Engineer: The target is a bacterial type I restriction modification DNA specificity domain-containing protein.

Target sequence: MAHLFTENGVPLLRGQNVLPGRIDLTDSKFISQQTHNLWKKSALRGGDIVIVRVGYPGTSAVVPKDFGAANAASLVVVRPNSSCVDSDFMCWVLLSDIGRRQVKAALVGGAQQVINIGTAASLLLPVPAKNEQRAIAGALSDVDALLGAQDRLIAKKRVLKQAAMQQLLTGQTRLPGFHGEWEVKRLGDLAKIQRGASPRPIDSPVWFDDNSLIGWVRISDVTRSGMFLIETTQRLSPLGVEHSRPVATGSLIMSICATVGRPIITHIDVCIHDGFVVFDNLQTDQRFLYYVLKWIEPDWSKHGQTGSQMNLNTGLINGTRISLPPLAEQTAIAEVLTEMDAELVGLEQRREKTRALKQAMMQELLTGRTRLVRPQEATT

Starting binder: GLTAEEESLAFILRQLYLTRQAMAAGEKSITLDQSGYDMTDDYKELAQDLADFYATQGMKVRLT

The two are predicted to dock like this:
């Protein structure tokens, strides 16, 4: 098989080229036109549905009408009877709970989870009149297109925020009205930096109390959060707090192991273990320092290490130098970046509402619980 | 009768169906009466998001 691949020619689609509802030619393999002409049984044409057999079995996409010549390897290829079944509608059913449950039920236990042609042929589909199939597929496709546009806008806004951080946190571009000199300072001169502490032995239940108001910060709480830590999955008893480092609401903390150099601002009272530090007695705007720490997070291995080191320590952090403007400019920069983050959060929330709409539509339309087209209209 | 969420979804489905029919007929705009539906705020926002999306496709959707 691999000896027949060419640098260009006819695309040869495999499971990795099939994503839910679309075909992705990134890193696709090619075959010669001669090989394609010999492989007639797996030659694709517009309206075909390709179904993944292995890895993510049941993942399906429709071959577009204007796709051009293409062939398939290790895929199930379905060619619907176009007089009865719309390809886009069938693909939506395959991607829905209706299709996924049947695929899961049909998979045989064992070392390999594989769909075959017989299994695919046994799938049961709702088949309303074809004009209703097209109406349903069209409605779902429009909502899916909105979701795609939201994804692209969010990605664009994230790139713009990164560019703003590069220009504003370095002084390459300055906000109007700010002319003060930037100074290089050690983090240890800008804050009192203290490491957390863990109760010992940490596996004892005596340290924890689910009814406590004092959170126990885990790296997973930080990585699923944005700028503000609002909740933790664990909480400390009064005895646990006595054997740890308490940190008040409104404090800047940063992880120093596992996920190295991740800052967050507390919005609850917590304790931090020895995989974190807290920045007390700040000589900077707090949000400004948060964004500086975010900006340098990917590069901590470069800010005072010699050789490979997986963890930070307070010595390295205290010795790290940053450049900063006068305080008023720090606050102005933090306000701009905070507003950009607020916009991103809002866009992400709207996208999740659109995703929920798409799911509700699939549940109502693909089951027939809600009809877009009445049966008598279906005959026209 | 119907909950506000059920009425909201019914309007959204009506919006999608009628807008697509108008586009297929070559229309450049459509007006849809939202006032008869007891919609949640979230679904009102979604209806407007869909209208804004159709505008980028050359189809003006007015929600009244």
């Amino acid at each position: 098989m691999a000896h027949l691949f060419t640098e260009n020619g006819v695309p040869l689609l495999r499971g990795q080229n099939v994503l839910p509802g679309r075909i992705d030619l990134t890193d696709s393999k090619f075959i010669s036109q001669q090989t394609h002409n010999l492989w007639k049984k797996s030659a694709l044409r517009g309206g075909d549905i390709v179904i993944v057999r292995v890895g993510y079995p049941g993942t399906s996409a429709v071959v577009p009408k204007d796709f051009g010549a293409a062939n398939a390897a290790s895929l199930v290829v379905v060619r619907p009877n176009s007089s009865c079944v719309d390809s886009d509608f069938m693909c939506w059913v395959l991607l829905s709970d209706i299709g996924r449950r049947q695929v899961k039920a049909a998979l045989v236990g064992g070392a390999q989870q594989v769909i075959n042609i017989g299994t695919a042929a046994s799938l049961l589909l709702p088949v309303p009149a074809k004009n209703e199939q097209r109406a349903i597929a069209g409605a779902l496709s429009d909502v899916d297109a909105l979701l795609g546009a939201q994804d692209r806008l969010i990605a664009k806004k994230r790139v713009l925020k990164q560019a703003a951080m590069q220009q504003l946190l370095t002084g390459q571009t300055r906000l109007p009205g700010f002319h003060g000199e930037w100074e290089v300072k050690r983090l240890g001169d800008l804050a009192k930096i203290q490491r957390g502490a863990s109760p010992r032995p940490i596996d004892s239940p005596v340290w924890f109390d689910d009814n406590s108001l004092i959170g126990w910060v885990r790296i997973s709480d930080v990585t699923r959060s944005g700028m503000f830590l609002i909740e933790t999955t664990q909480r400390l008893s009064p005895l646990g707090v006595e054997h740890s480092r308490p940190v008040a609401t409104g404090s800047l903390i940063m992880s120093i192991c596992a996920t190295v150099g991740r800052p967050i601002i507390t919005h609850i009272d917590v304790c931090i273990h020895d995989g974190f530090v807290v920045f007390d007695n700040l000589q900077t705007d707090q949000r400004f320092l948060y964004y500086v720490l975010k900006w340098i997070e990917p590069d901590w291995s470069k800010h005072g290490q010699t050789g490979s080191q997986m963890n930070l320590n307070t010595g390295l952090i205290n010795g790290t130098r940053i450049s900063l403007p006068p305080l008023a400019e720090q606050t102005a920069i933090a306000e701009v970046l905070t507003e950009m983050d607020a916009e991103l959060v809002g866009l992400e929330q709207r996208r999740e509402k659109t995703r929920a709409l798409k799911q509700a539509m699939m549940q109502e339309l693909l089951t027939g619980r809600t009809r877009l087209v009445r049966p008598q209209e279906a005959t026209t | 009768g119907l909950t506000a969420e059920e009425e909201s979804l019914a309007f959204i489905l009506r919006q999608l169906y009628l807008t697509r029919q108008a586009m297929a007929a070559g229309e450049k705009s459509i007006t849809l009466d939202q006032s008869g539906y007891d919609m949640t705020d979230d679904y009102k926002e979604l209806a407007q998001d869909l209208a804004d999306f159709y505008a980028t496709q050359g189809m003006k959707v007015r929600l009244t």

Analyst: All structures and binding effects here are computed rather than measured, and may be mistaken.

Engineer: What happens with binder swaps Ile12 to Trp in helix 1 and Asp49 to His in helix 2?

Analyst: Computed binding goes down. Ile12 originally touches target Leu357, and Asp49 forms a salt bridge with target Arg350. The mutant cannot be placed reliably, so added bulk and lost charge are both only suspects.

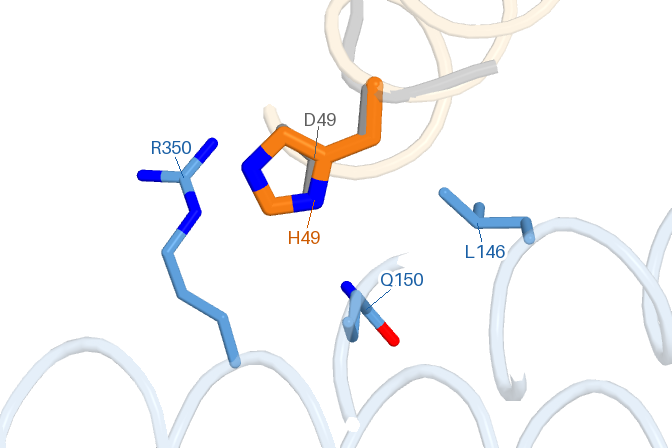
Asp49 to His overlaid on the earlier pose, with the old side chain gray, the new one orange, and target Leu146, Gln150 and Arg350 blue. Only one of the repeated predictions is pictured each time, with dashes for its possible hydrogen bonds; the discussion ignores those that don't recur across predictions.

Engineer: And Leu50 to Ala, in helix 2?

Analyst: It comes out behind the start in the prediction. Leu50 rests against target Leu146, and alanine is probably too short to preserve that hydrophobic contact, though its placement is uncertain.

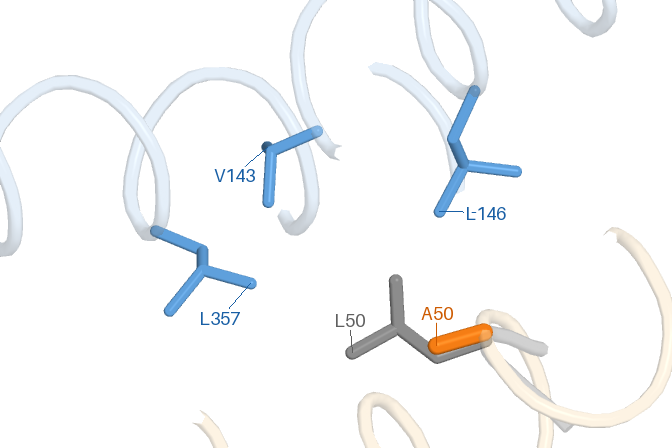
Leu50 to Ala, with target Val143, Leu146 and Leu357.

Engineer: What about Leu46 to Asp with Phe53 to Asn, on the same helix?

Analyst: The pair is predicted to impair binding. Leu46 lies against target Lys353 and Thr354, while Phe53 covers target Ala145, Leu146 and Ala149. No dependable arrangement emerges, plausibly because small polar groups replace hydrophobic packing.

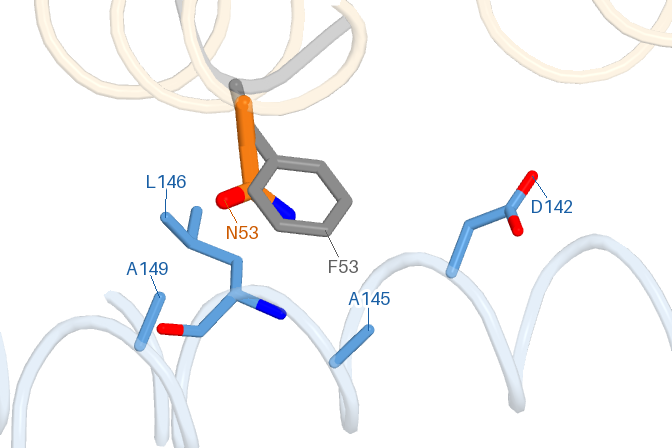
Phe53 to Asn, with target Ala145, Leu146 and Ala149.

Engineer: How does Leu50 to Phe fare?

Analyst: Computed binding falls, and the binder's position is unresolved. Since alanine also loses, the space beside target Leu146 seems to suit leucine's size and shape.

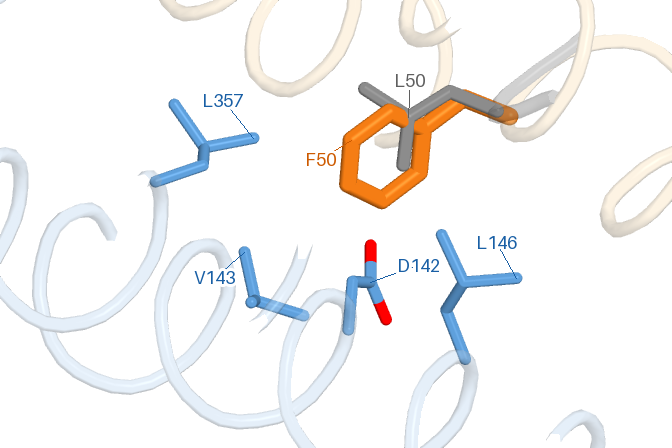
Leu50 to Phe, with target Val143, Leu146 and Leu357.

Engineer: Asp49 to Ala with Tyr54 to Arg, both in helix 2?

Analyst: This mutant comes out behind in the prediction. It gives up the bridge to target Arg350 and tyrosine's packing and hydrogen bond with target Asp142. Either loss could matter, and the model is too uncertain to show new contacts.

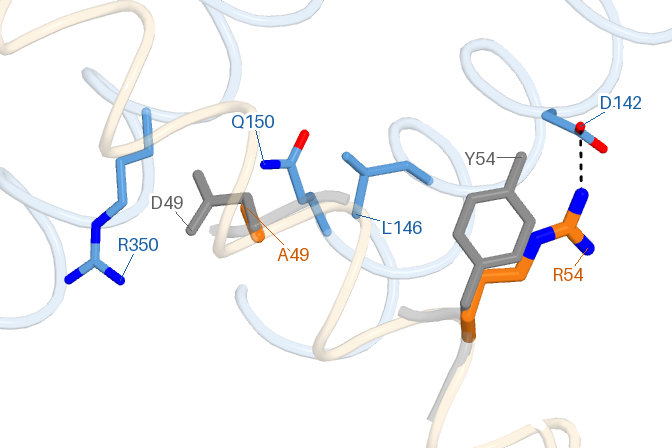
Asp49 to Ala and Tyr54 to Arg, with target Asp142 and Arg350.

Engineer: What does Phe53 to Leu do?

Analyst: Predicted binding is about unchanged, so the start remains the best design so far. Leucine keeps target Ala145 and Leu146 but loses Ala149. New contacts may compensate: binder Leu46 reaches target Leu357, and binder Asp49 meets target Leu146.

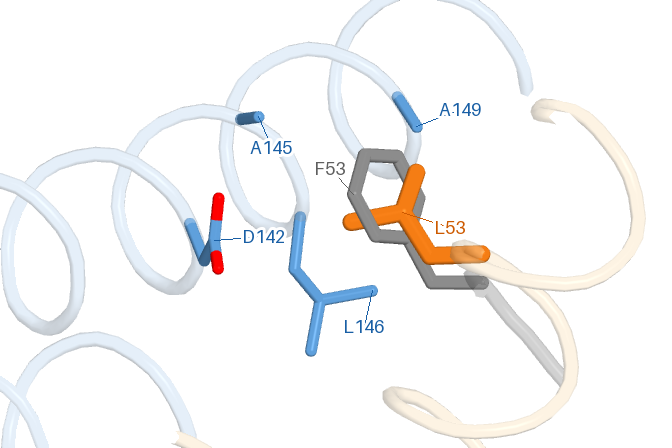
Phe53 to Leu, with target Ala145, Leu146 and Ala149.

Engineer: And Arg20 to Ile, in helix 1, with Phe53 to Ile?

Analyst: Computed binding goes down. Isoleucine cannot reproduce Arg20's salt bridge to target Asp142 or its hydrogen bond to the backbone of target Gly138. That may explain it, but the mutant has no trustworthy placement, and the swap at 53 could contribute.

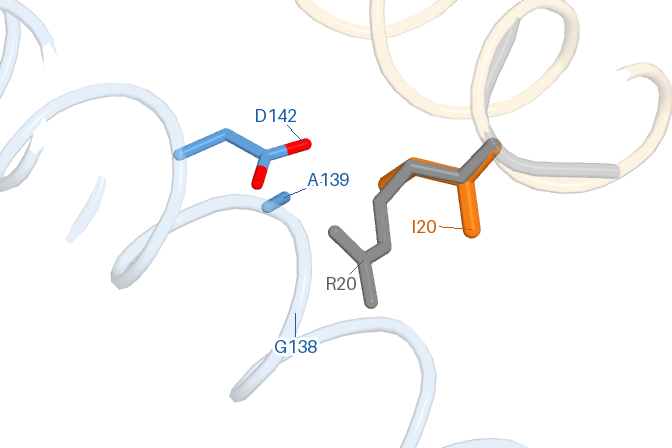
Arg20 to Ile overlaid on the earlier pose, with target Gly138, Ala139 and Asp142.

Engineer: What about Leu9 to Phe, in helix 1, with Phe53 to Trp?

Analyst: This comes out far ahead in the prediction and becomes the best design so far. Leu9 touches only target Glu364, whereas Phe9 also reaches target Leu357, Ala360 and Met361. Trp53 keeps target Ala145 and Leu146, trading Ala149 for Asp142. The larger side chains probably cover the target's helices more fully, though neither swap can be credited alone.

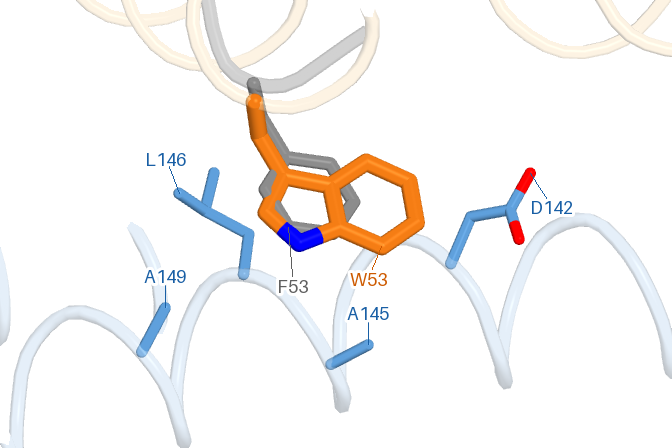
Phe53 to Trp, with target Asp142, Ala145, Leu146 and Ala149.

Engineer: From that design, Arg20 to Lys?

Analyst: Computed binding drops sharply. Lysine keeps the salt bridge to target Asp142 but loses the packing and backbone hydrogen bond at target Gly138. Charge alone seems insufficient, as arginine's broad, branched tip engages both residues at once.

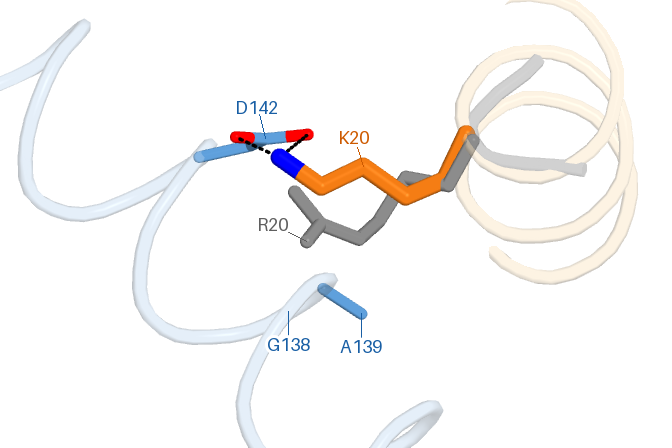
Arg20 to Lys, with target Gly138, Ala139 and Asp142.

Engineer: How about Leu16 to Phe, in helix 1, with Tyr54 to Asn?

Analyst: Together they are predicted to impair binding severely. Leu16 nestles among target Ala139, Val143 and Met361, where a ring might crowd, and asparagine may fall short of target Asp142. Without a reliable modelled complex, both ideas are tentative.

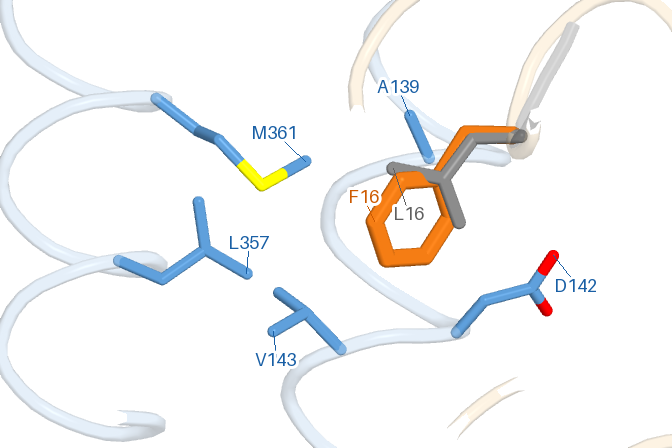
Leu16 to Phe, with target Ala139, Val143 and Met361.

Engineer: And Tyr54 to Arg alone?

Analyst: It comes out far behind in the prediction. Arginine forms a salt bridge with target Asp142, replacing tyrosine's hydrogen bond and packing. Apparently an opposite charge does not make up for a well-seated ring and hydroxyl.

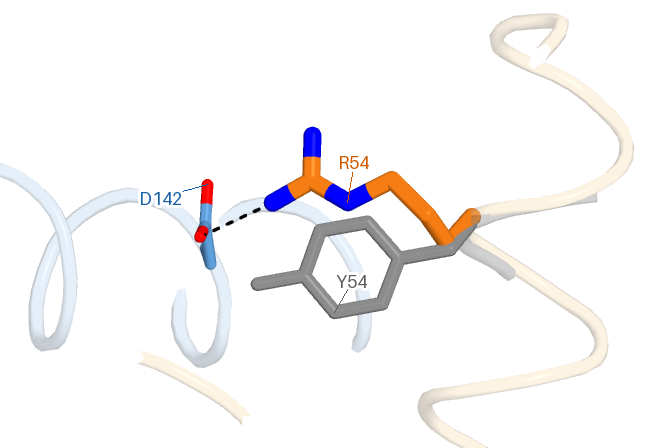
Tyr54 to Arg, with target Asp142.

Engineer: What does Glu45 to Gln do, in helix 2?

Analyst: Computed binding goes up, and the swap is kept. Glu45 bridges to target Arg350 and Lys353, while neutral glutamine only leans on Arg350. Meanwhile binder Glu5 gains a salt bridge to target Lys353, binder Tyr43 settles against that lysine, and binder Leu46 leaves target Thr354. This rearrangement may outweigh the lost bridges.

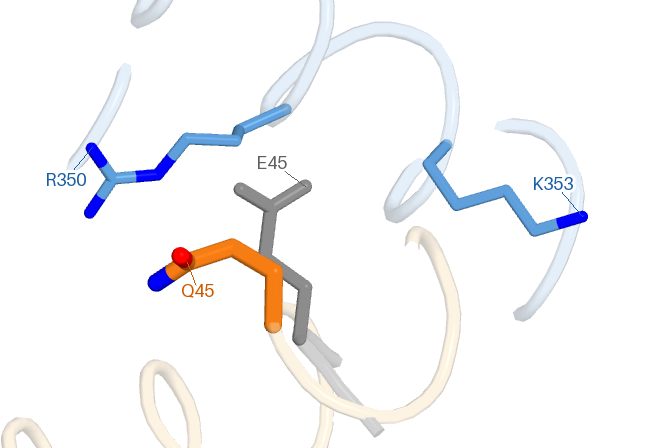
Glu45 to Gln, with target Arg350 and Lys353.

Engineer: Leu18 to Asp, in helix 1?

Analyst: It is predicted to improve binding and joins the best design so far. Neither residue touches the target consistently, so the contacts do not explain the gain.

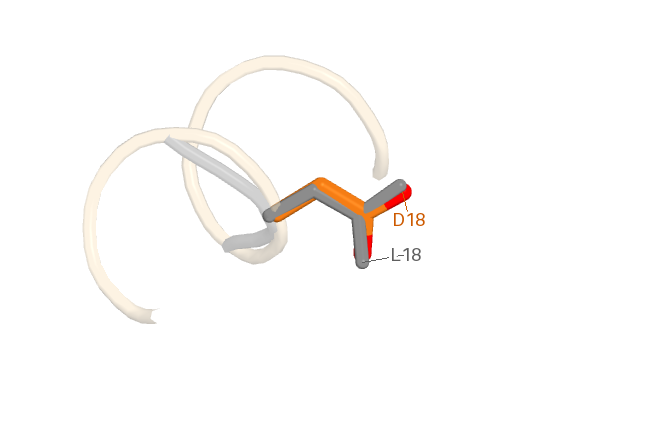
Leu18 to Asp, with no target residue near enough to draw.

Engineer: What about Phe9 to Ile with Tyr17 to Asn, also in helix 1?

Analyst: The prediction is roughly level, and neither swap is kept. Ile9 retains target Met361 and Glu364 and trades Leu357 and Ala360 for Leu365. Asn17 retains target Ala135 but loses Leu372, Val373 and a hydrogen bond to Glu377. The binder also shifts, its Ile12 moving from target Leu357 to Met361, so a different seating may absorb the losses.

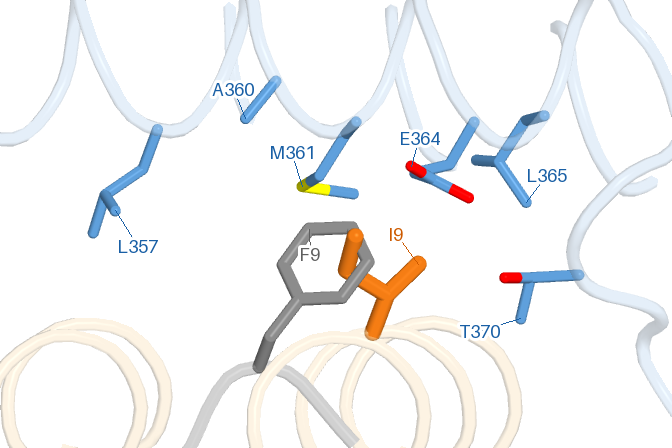
Phe9 to Ile, with target Leu357, Ala360, Met361, Glu364 and Leu365.

Engineer: And Ile12 to Val?

Analyst: Computed binding holds about steady, so Ile12 stays. Both side chains touch target Leu357, suggesting that isoleucine's extra carbon adds little.

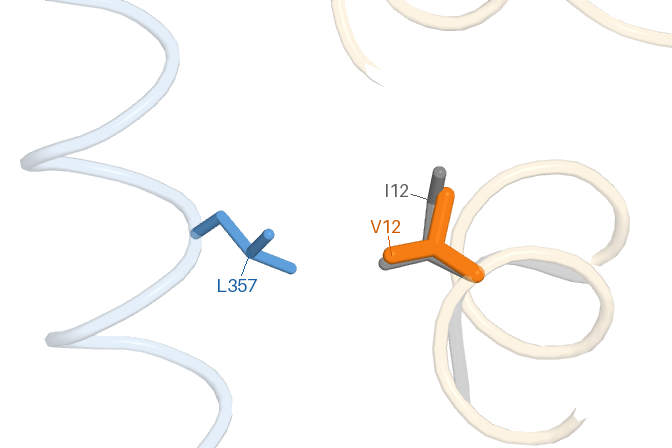
Ile12 to Val, with target Leu357.

Engineer: How does Asp49 to Gly fare?

Analyst: Computed binding goes down steeply. The salt bridge to target Arg350 disappears, glycine only grazes target Leu146, and binder Glu5 and Tyr43 both lose target Lys353. The missing charge probably matters, and flexible glycine may also loosen the helix.

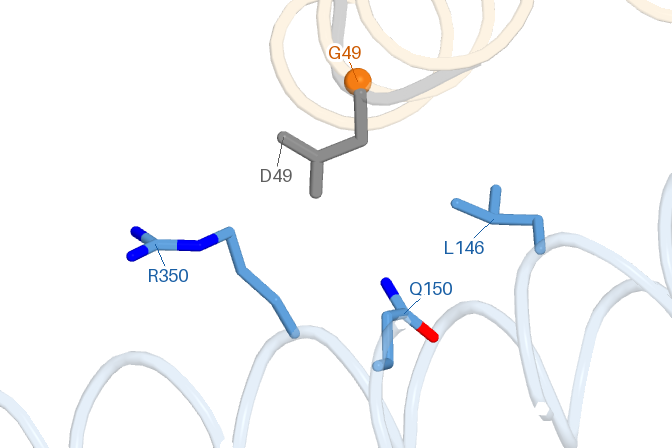
Asp49 to Gly, with target Leu146, Gln150 and Arg350.

Engineer: Which design is best overall?

Analyst: The one carrying Leu9 to Phe, Leu18 to Asp, Glu45 to Gln and Phe53 to Trp. It comes out far ahead of the start in the prediction, with a confidently modelled interface.

Its sequence: GLTAEEESFAFILRQLYDTRQAMAAGEKSITLDQSGYDMTDDYKQLAQDLADWYATQGMKVRLT

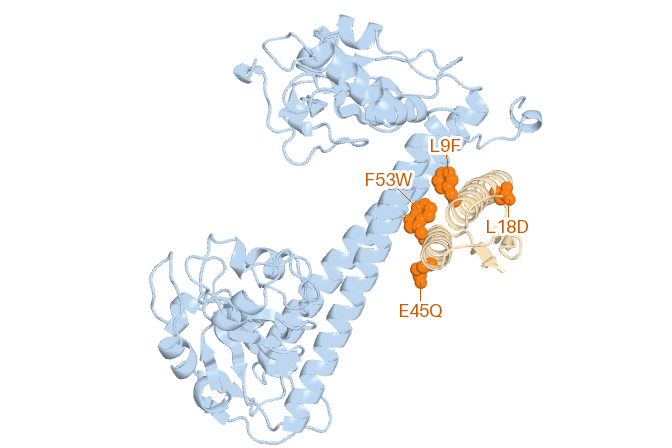
The final complex, with the target pale blue, the binder pale orange and side chains that differ from the start as orange spheres.

Engineer: What does this target want from a binder?

Analyst: The predictions favor two helices that combine hydrophobic packing with specific polar contacts. Binder Phe9, Ile12, Leu13, Leu16 and Leu46 cover the target patch around Leu357 and Met361, while binder Leu50 and Trp53 meet target Leu146. Phe9 and Trp53 are favored as a pair, position 50 prefers leucine to alanine or phenylalanine, and position 12 tolerates valine.

For polar contacts, they favor binder Arg20 and Tyr54 at target Asp142, with Arg20 also bonding to the target's backbone, and binder Asp49 facing target Arg350. Glutamine is preferred at binder position 45, and aspartate at 18.

They argue against lysine at binder position 20, arginine at 54, glycine at 49, and small polar residues at 46 and 53 together. A salt bridge alone does not ensure better predicted binding here: the side chain's shape and hydrogen bonds appear to matter too.